# Changing a minibinder against a Bacteroidota B5 domain-containing protein

The starting design is an 81-residue minibinder that lays three strands and neighbouring helices against a B5 domain-containing protein from Bacteroidota, possibly just one domain of it. However plausible they look, the structures and binding effects described here are computed, not measured.

Target sequence: MVEVFKTNVNRREHAHMFLTQMHRIYADYKANFDLEDCDRILRVECISGTVNPSTVINLLKKSGFEGEVLTDDVIIPKYRPDQCQHLSSPFAI

Starting design: GFEKIVQKYKESPPVEGVEIVYARPMIFDNMVMIRFRFRYGDKEVRVYFYIPKELFESNEEYLRRVILEAMEYARDKLARQ

Co-folded model of the target and the binder:
């Protein structure tokens, strides 16, 4: 399960410290920042279950930052490639 | 790859009236989350597309189709407003 957060974290050293603290407390959470995104995105994945958004937001607040769940639509594309692209029946070539 | 396709679609948009304002992949583990921002007329929309990393890295046709689908999403959503 993956959750995405908008944050105000804008320095790499702060991002690193936060990720280290998060992993120490929640060993089964995997996370990374995209600080070049205009919303300074934090992605959090729980390997063994679901991500509790309130937990992540509260940890951000305790660390001196702000965070909220990103409300933009998240879409899985409808287009499905052939399972085996190297299998060809590309007679359409 | 991805950046080349995005640049081509900015220069010659395959979906009439839809402009790619922003397209940025966020790569993690076995997945990629691509943030798009599109303009259609005087309106904009933001959307994430969530795809397998293997396909993002190795399947150019898949990428072209995903970006096309995202542009159609933007047109359809913004045309209804």
């Amino acid at each position: 399960m993956v959750e995405v957060f908008k944050t105000n974290v804008n320095r790499r050293e702060h991002a690193h410290m936060f990720l280290t603290q998060m992993h120490r407390i929640y060993a089964d959470y995997k996370a990374n920042f995209d600080l070049e995104d205009c919303d300074r995105i934090l992605r959090v994945e729980c390997i063994s279950g679901t991500v509790n958004p309130s937990t992540v937001i509260n940890l951000l607040k305790k660390s001196g930052f702000e965070g909220e769940v990103l409300t933009d639509d998240v879409i899985i594309p409808k287009y499905r490639p052939d399972q085996c692209q190297h299998l060809s029946s590309p007679f359409a070539i | 790859g991805f950046e080349k396709i995005v640049q081509k679609y900015k220069e010659s948009p395959p979906v009439e009236g839809v402009e790619i304002v922003y397209a940025r992949p966020m790569i993690f583990d076995n997945m990629v989350m691509i943030r798009f921002r599109f303009r259609y007329g005087d309106k904009e929309v933001r959307v994430y597309f969530y795809i397998p990393k293997e396909l993002f890295e190795s399947n150019e046709e898949y990428l072209r189709r995903v970006i096309l689908e995202a542009m159609e999403y933007a047109r359809d959503k913004l045309a209804r407003q």

The binder's third strand pairs backbone to backbone with target D73 and I75, while its third helix follows the same target loop out to P81. Binder R24, R35, R46 and K77 form salt bridges with an acidic target surface made of D34, E36, D37, D39, D72 and D73.

Every change is in the binder. Each mutant is built from and compared with the parent sequence, the best design up to that point.

## F to Y at position 28, R to F at 46, N to D at 59

With Y28, F46 and D59, the modelled interaction is about as strong as before, and the parent sequence stays. Y28 keeps contact with target R43 but loses N32. F46 gives up the salt bridges to target D39 and D72 and rests against C38 and D72, so packing may partly replace charge pairing. Position 59 remains peripheral.

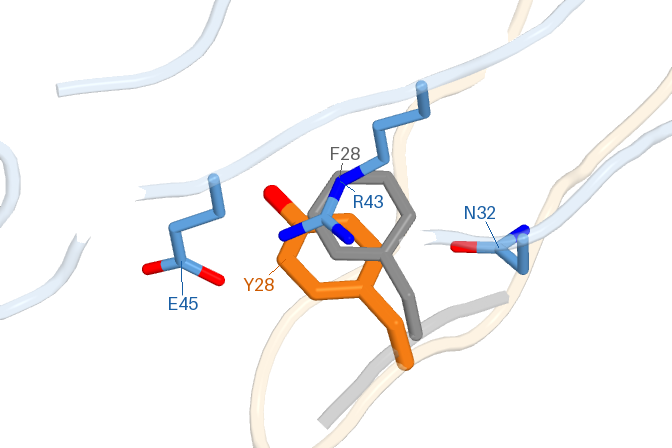
F to Y at position 28, with the old side chain gray, the new one orange and target N32, R43 and E45 blue. Throughout, dashed lines are the polar contacts of just the one model drawn; some don't hold up in repeat predictions, and the text doesn't count them.

## R to H at position 65

H65 leaves predicted stability essentially unchanged and is not kept. R65 leans on target Y79, whereas histidine finds no lasting partner, suggesting that this contact contributes little.

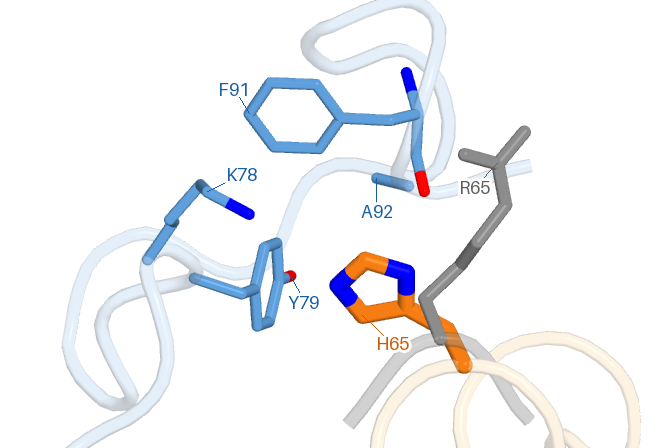
R to H at position 65, with target K78 and Y79.

## R to N at position 24, F to Y at 28, N to T at 59

The mutant carrying N24, Y28 and T59 is less likely to bind, by the model, and is dropped. It cannot be placed reliably, so its contacts are unknown. Neutral asparagine cannot reproduce the salt bridges from R24 to target D34 and E36, a plausible cause given that Y28 was tolerated earlier.

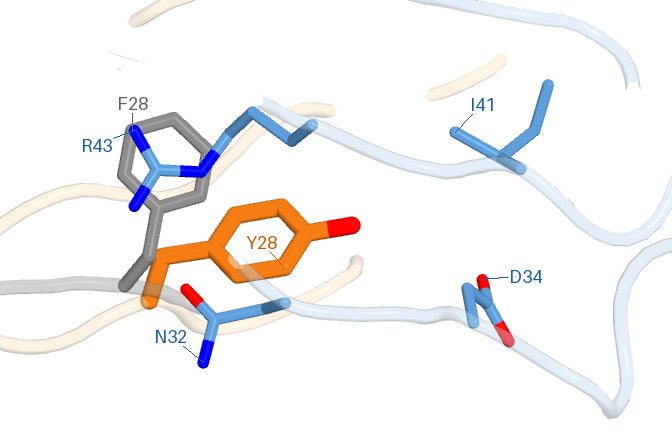
F to Y at position 28, with target N32, D34, I41 and R43.

## R to F at position 24, D to S at 29, E to D at 69

F24, S29 and D69 together are predicted to destabilize the complex and are discarded. The binding geometry becomes uncertain. The changes remove the charges that pair R24 with target D34 and E36, and D29 with target K30. The shorter D69 may also fall short of the backbone of target K78 and Y79, which E69 hydrogen-bonds.

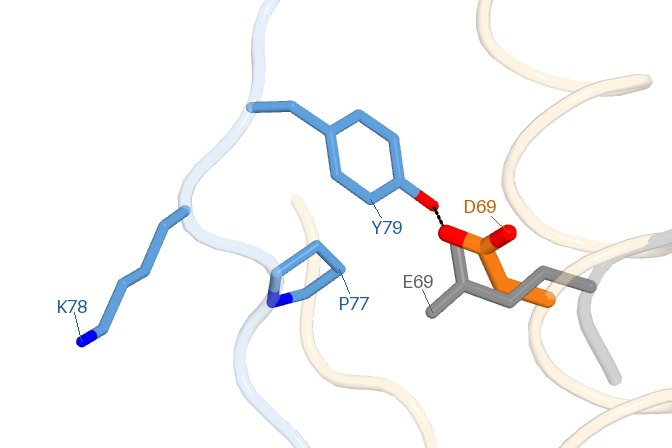
E to D at position 69, with target P77, K78 and Y79.

## M to E at position 26, E to Q at 69, K to T at 77

With E26, Q69 and T77, the modelled interaction gets weaker, so the parent sequence stands. No dependable arrangement emerges. M26 lies against target D34 and I41, where glutamate could be repelled, and threonine cannot retain the salt bridge from K77 to target D73. Q69 might also alter hydrogen bonding to the target backbone.

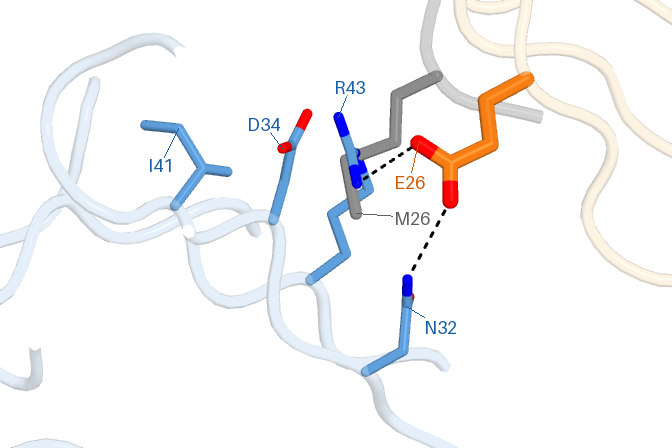
M to E at position 26, with target N32, D34, I41 and R43.

## V to K at position 47, E to M at 61, V to F at 66

K47, M61 and F66 make binding less likely, by the model, and are not retained. The mutant's placement is unresolved. In the parent sequence, V47 sits against target D73 and I75, V66 meets target P77, and E61 only grazes target Y79. Charge or bulk may disrupt the fit of these valines.

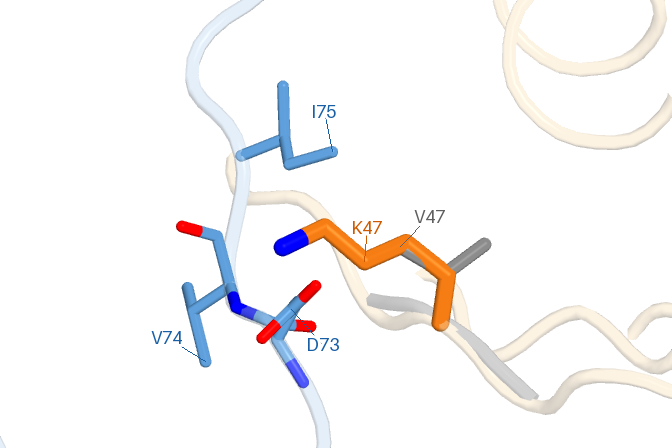
V to K at position 47, overlaid on the parent sequence's pose, with target D73, V74 and I75.

## R to F at position 35, R to E at 46, K to E at 77

The combination of F35, E46 and E77 is predicted to destabilize the complex and is set aside. It yields no trustworthy structure of the complex. The original basic residues pair with target D37, D39, D72 and D73, so removing one charge and reversing the others probably turns attraction into repulsion.

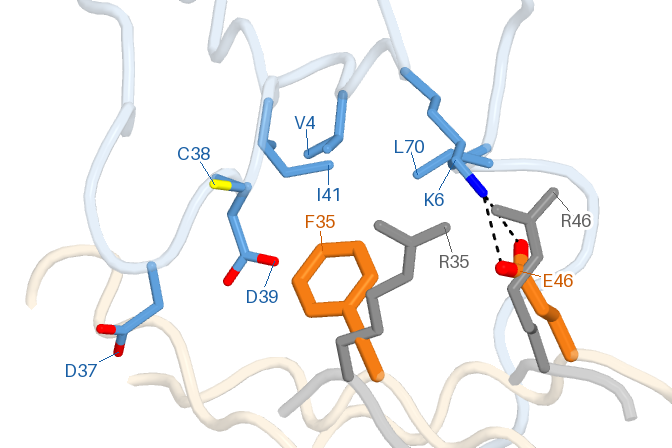
R to F at position 35 and R to E at position 46, with target D37, C38, D39 and L70.

## F to M at position 36

With M36, the modelled interaction gets much stronger, and this mutant becomes the parent sequence. Neither residue at this second-strand position holds a contact with the target. Elsewhere, binder Y22 now packs against target C38 and hydrogen-bonds its backbone, and binder R24 reaches target D37. Binder R46 loses its salt bridge to D72, Y50 its backbone bond to I75, and I51 its contact with P77. Flexible methionine may let the sheet settle differently, though the contacts alone do not explain so large a gain.

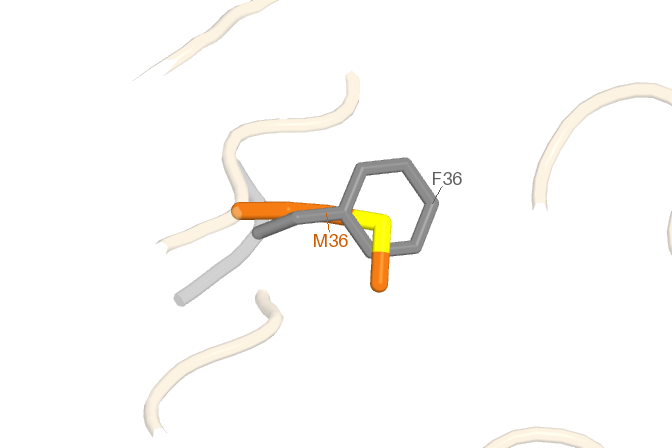
F to M at position 36, with no target residue near enough to draw.

## M to F at position 33

F33 weakens the modelled interaction, so methionine stays. M33 touches target V4 and I41, while the ring keeps only V4, and binder Y22 loses its hold on target C38. A rigid aromatic seems to fit this hydrophobic patch less well than a flexible chain.

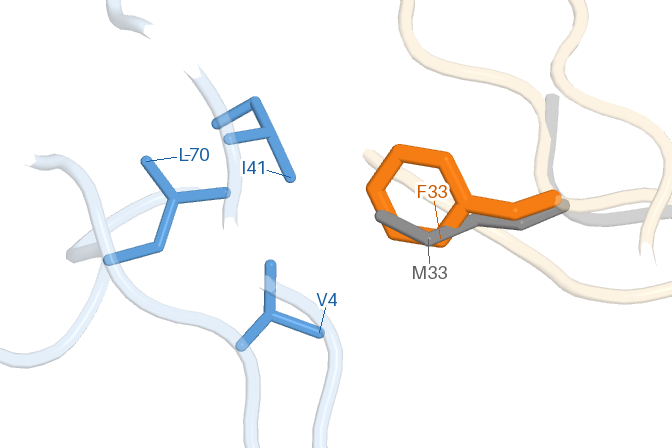
M to F at position 33, with target V4, I41 and L70.

## R to H at position 37, G to R at 41, R to Q at 65

H37, R41 and Q65 together are predicted to stabilize the complex, and all enter the parent sequence. H37 only brushes target C38 and D72, R41 has no regular partner, and Q65 preserves the contact with target Y79. Binder R35 shifts its packing from target D39 to D37 and I41. These small differences do not identify which change matters.

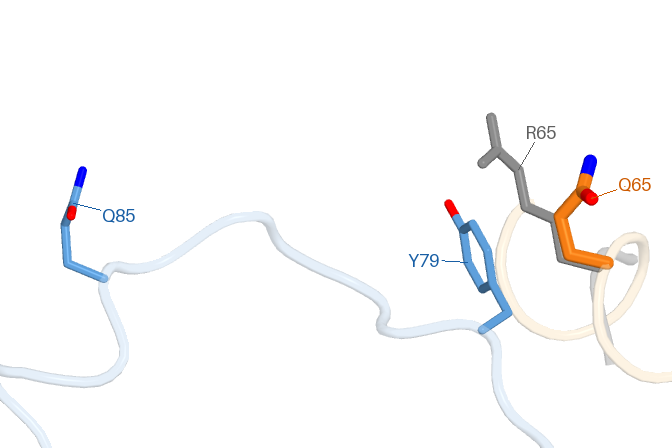
R to Q at position 65, with target Y79 and Q85.

## V to I at position 45

The I45 mutant is about as likely to bind, by the model, and is not adopted. Both side chains merely skim target D73, so the added carbon apparently has little to engage.

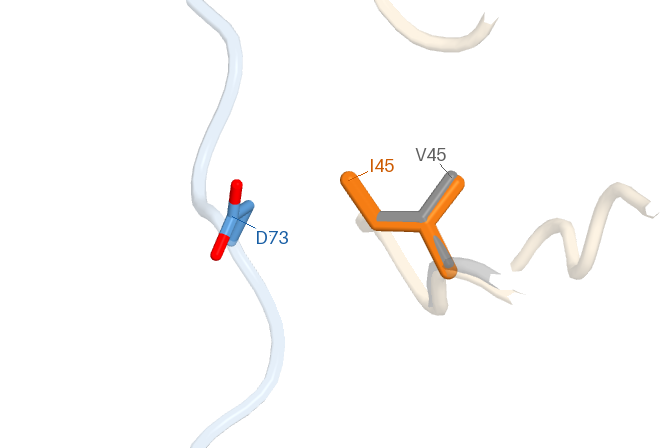
V to I at position 45, with target D73.

## M to A at position 26, D to G at 29, M to R at 31

With A26, G29 and R31, the modelled interaction gets stronger, and all are carried forward. R31 forms a salt bridge with target E45, where M31 had no steady partner. G29 loses the bridge to target K30 but removes a negative charge near E45. A26 surrenders most of methionine's packing, while binder I27 gains a backbone hydrogen bond to target N32 and binder F28 reaches target V2 and K30. Better charge matching and a closer first strand may both contribute.

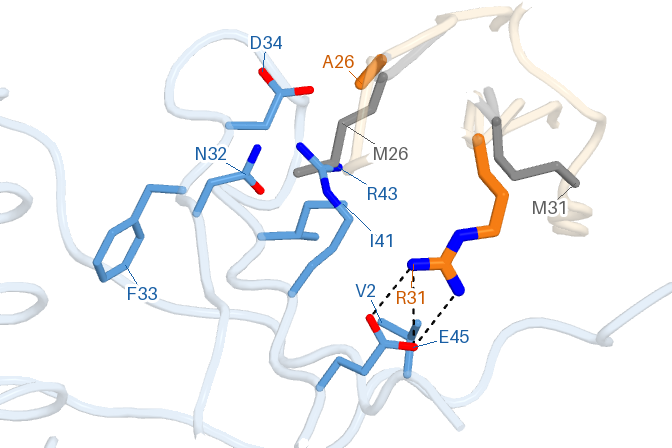
M to A at position 26 and M to R at position 31, with target N32, D34, R43 and E45.

## Y to R at position 73

R73 makes no clear difference to predicted stability, and tyrosine stays. Arginine keeps the contact with target I75 but loses the hydrogen bond and packing with target D73. Despite the opposite charges, no salt bridge appears.

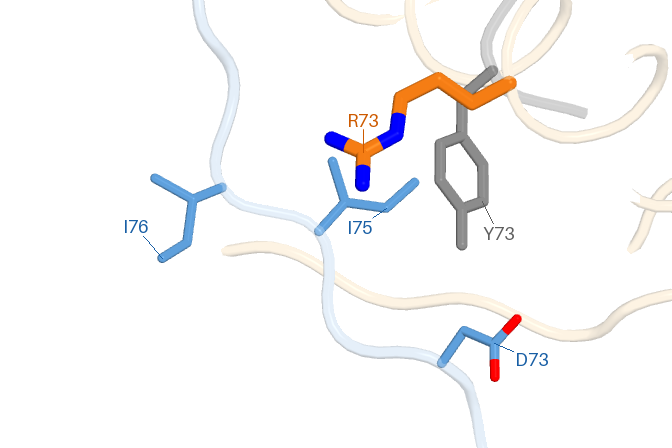
Y to R at position 73, with target D73, I75 and I76.

## V to T at position 47

With T47, the modelled interaction holds level, and the parent sequence is unchanged. Threonine loses contact with target D73 but still meets I75, perhaps because it shares valine's branched shape.

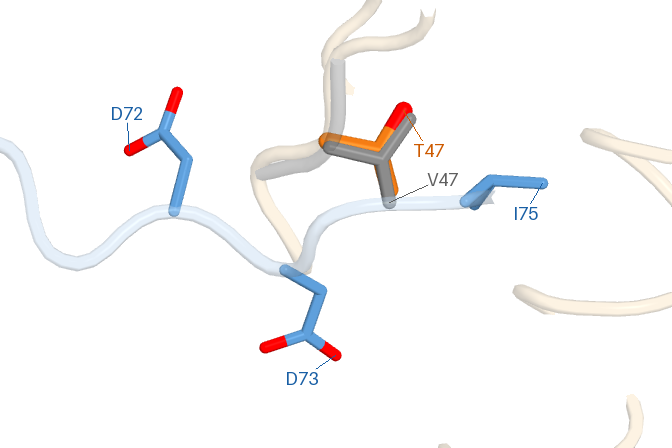
V to T at position 47, with target D72, D73 and I75.

## R to Y at position 31

Y31 is predicted to destabilize the complex and is rejected. It trades the salt bridge with target E45 for packing against target P90, which suggests that the charge pair is worth more.

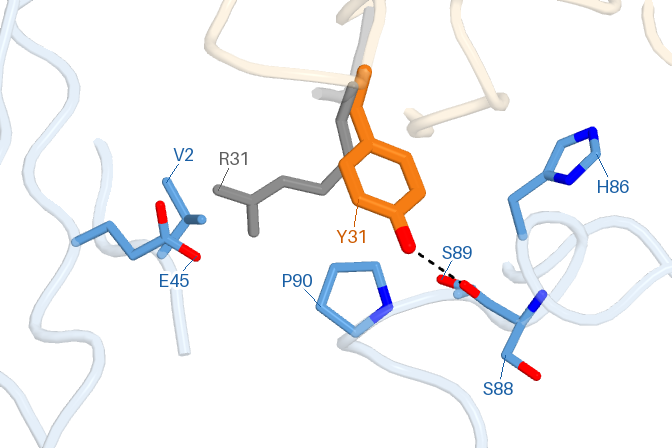
R to Y at position 31, with target V2, E45 and P90.

## A to M at position 26, V to I at 45, V to T at 47

The mutant with M26, I45 and T47 is less likely to bind, by the model, and is not kept. M26 packs against target D34, I41 and R43, I45 meets D73, and T47 retains D73 and I75. However, binder I27 loses its bond to target N32, F28 its contact with V2, and R31 its bridge to E45. Since I45 and T47 were each neutral alone, methionine's bulk is the likeliest cause, although it is not tested separately.

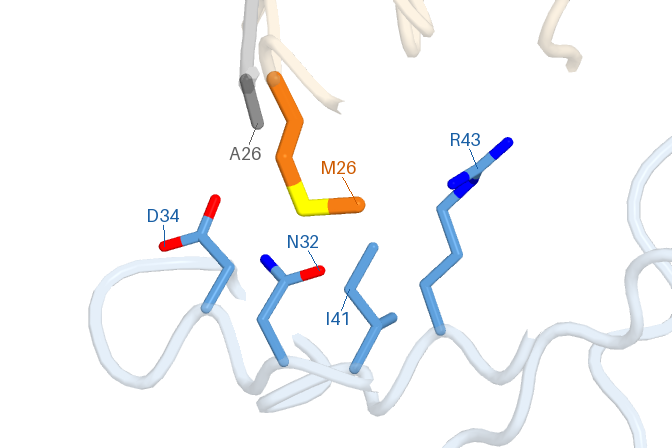
A to M at position 26, with target N32, D34, I41 and R43.

## The final design and what the target wants

The best design carries A26, G29, R31, M36, H37, R41 and Q65, and its modelled interaction is far stronger than that of the starting design.

Final sequence: GFEKIVQKYKESPPVEGVEIVYARPAIFGNRVMIRMHFRYRDKEVRVYFYIPKELFESNEEYLRQVILEAMEYARDKLARQ

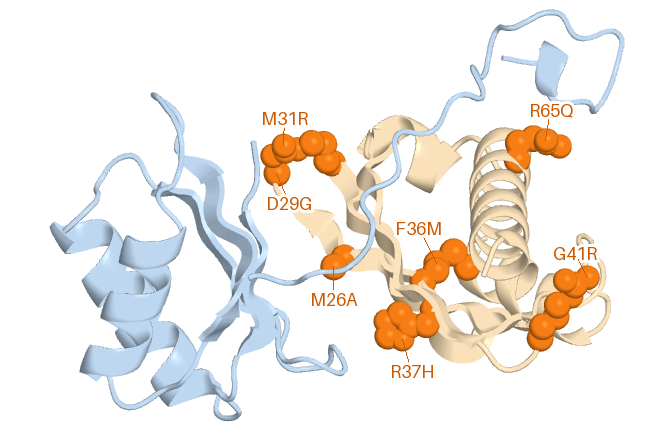
The final complex, with the target pale blue, the binder pale orange and side chains that differ from the start as orange spheres.

The predictions favor positive binder residues facing the target's acids: R24 at D34 and E36, R31 at E45, R35 and R46 around D39, and K77 at D73. They also favor hydrophobic packing by binder F28, M33, V47, Y48, F49 and V66, with the third strand paired to target D73 and I75. Binder Y22 and E69 add hydrogen bonds to the target backbone. Methionine is preferred at 36, despite lacking direct contact, and probably a small residue at 26, while positions 45, 65 and 73 tolerate the substitutions tried singly.

By the same predictions, avoid phenylalanine at 33 and tyrosine at 31. Combined changes argue, less directly, against losing R24, placing acids at 26, 46 or 77, and adding charge at 47 or bulk at 66.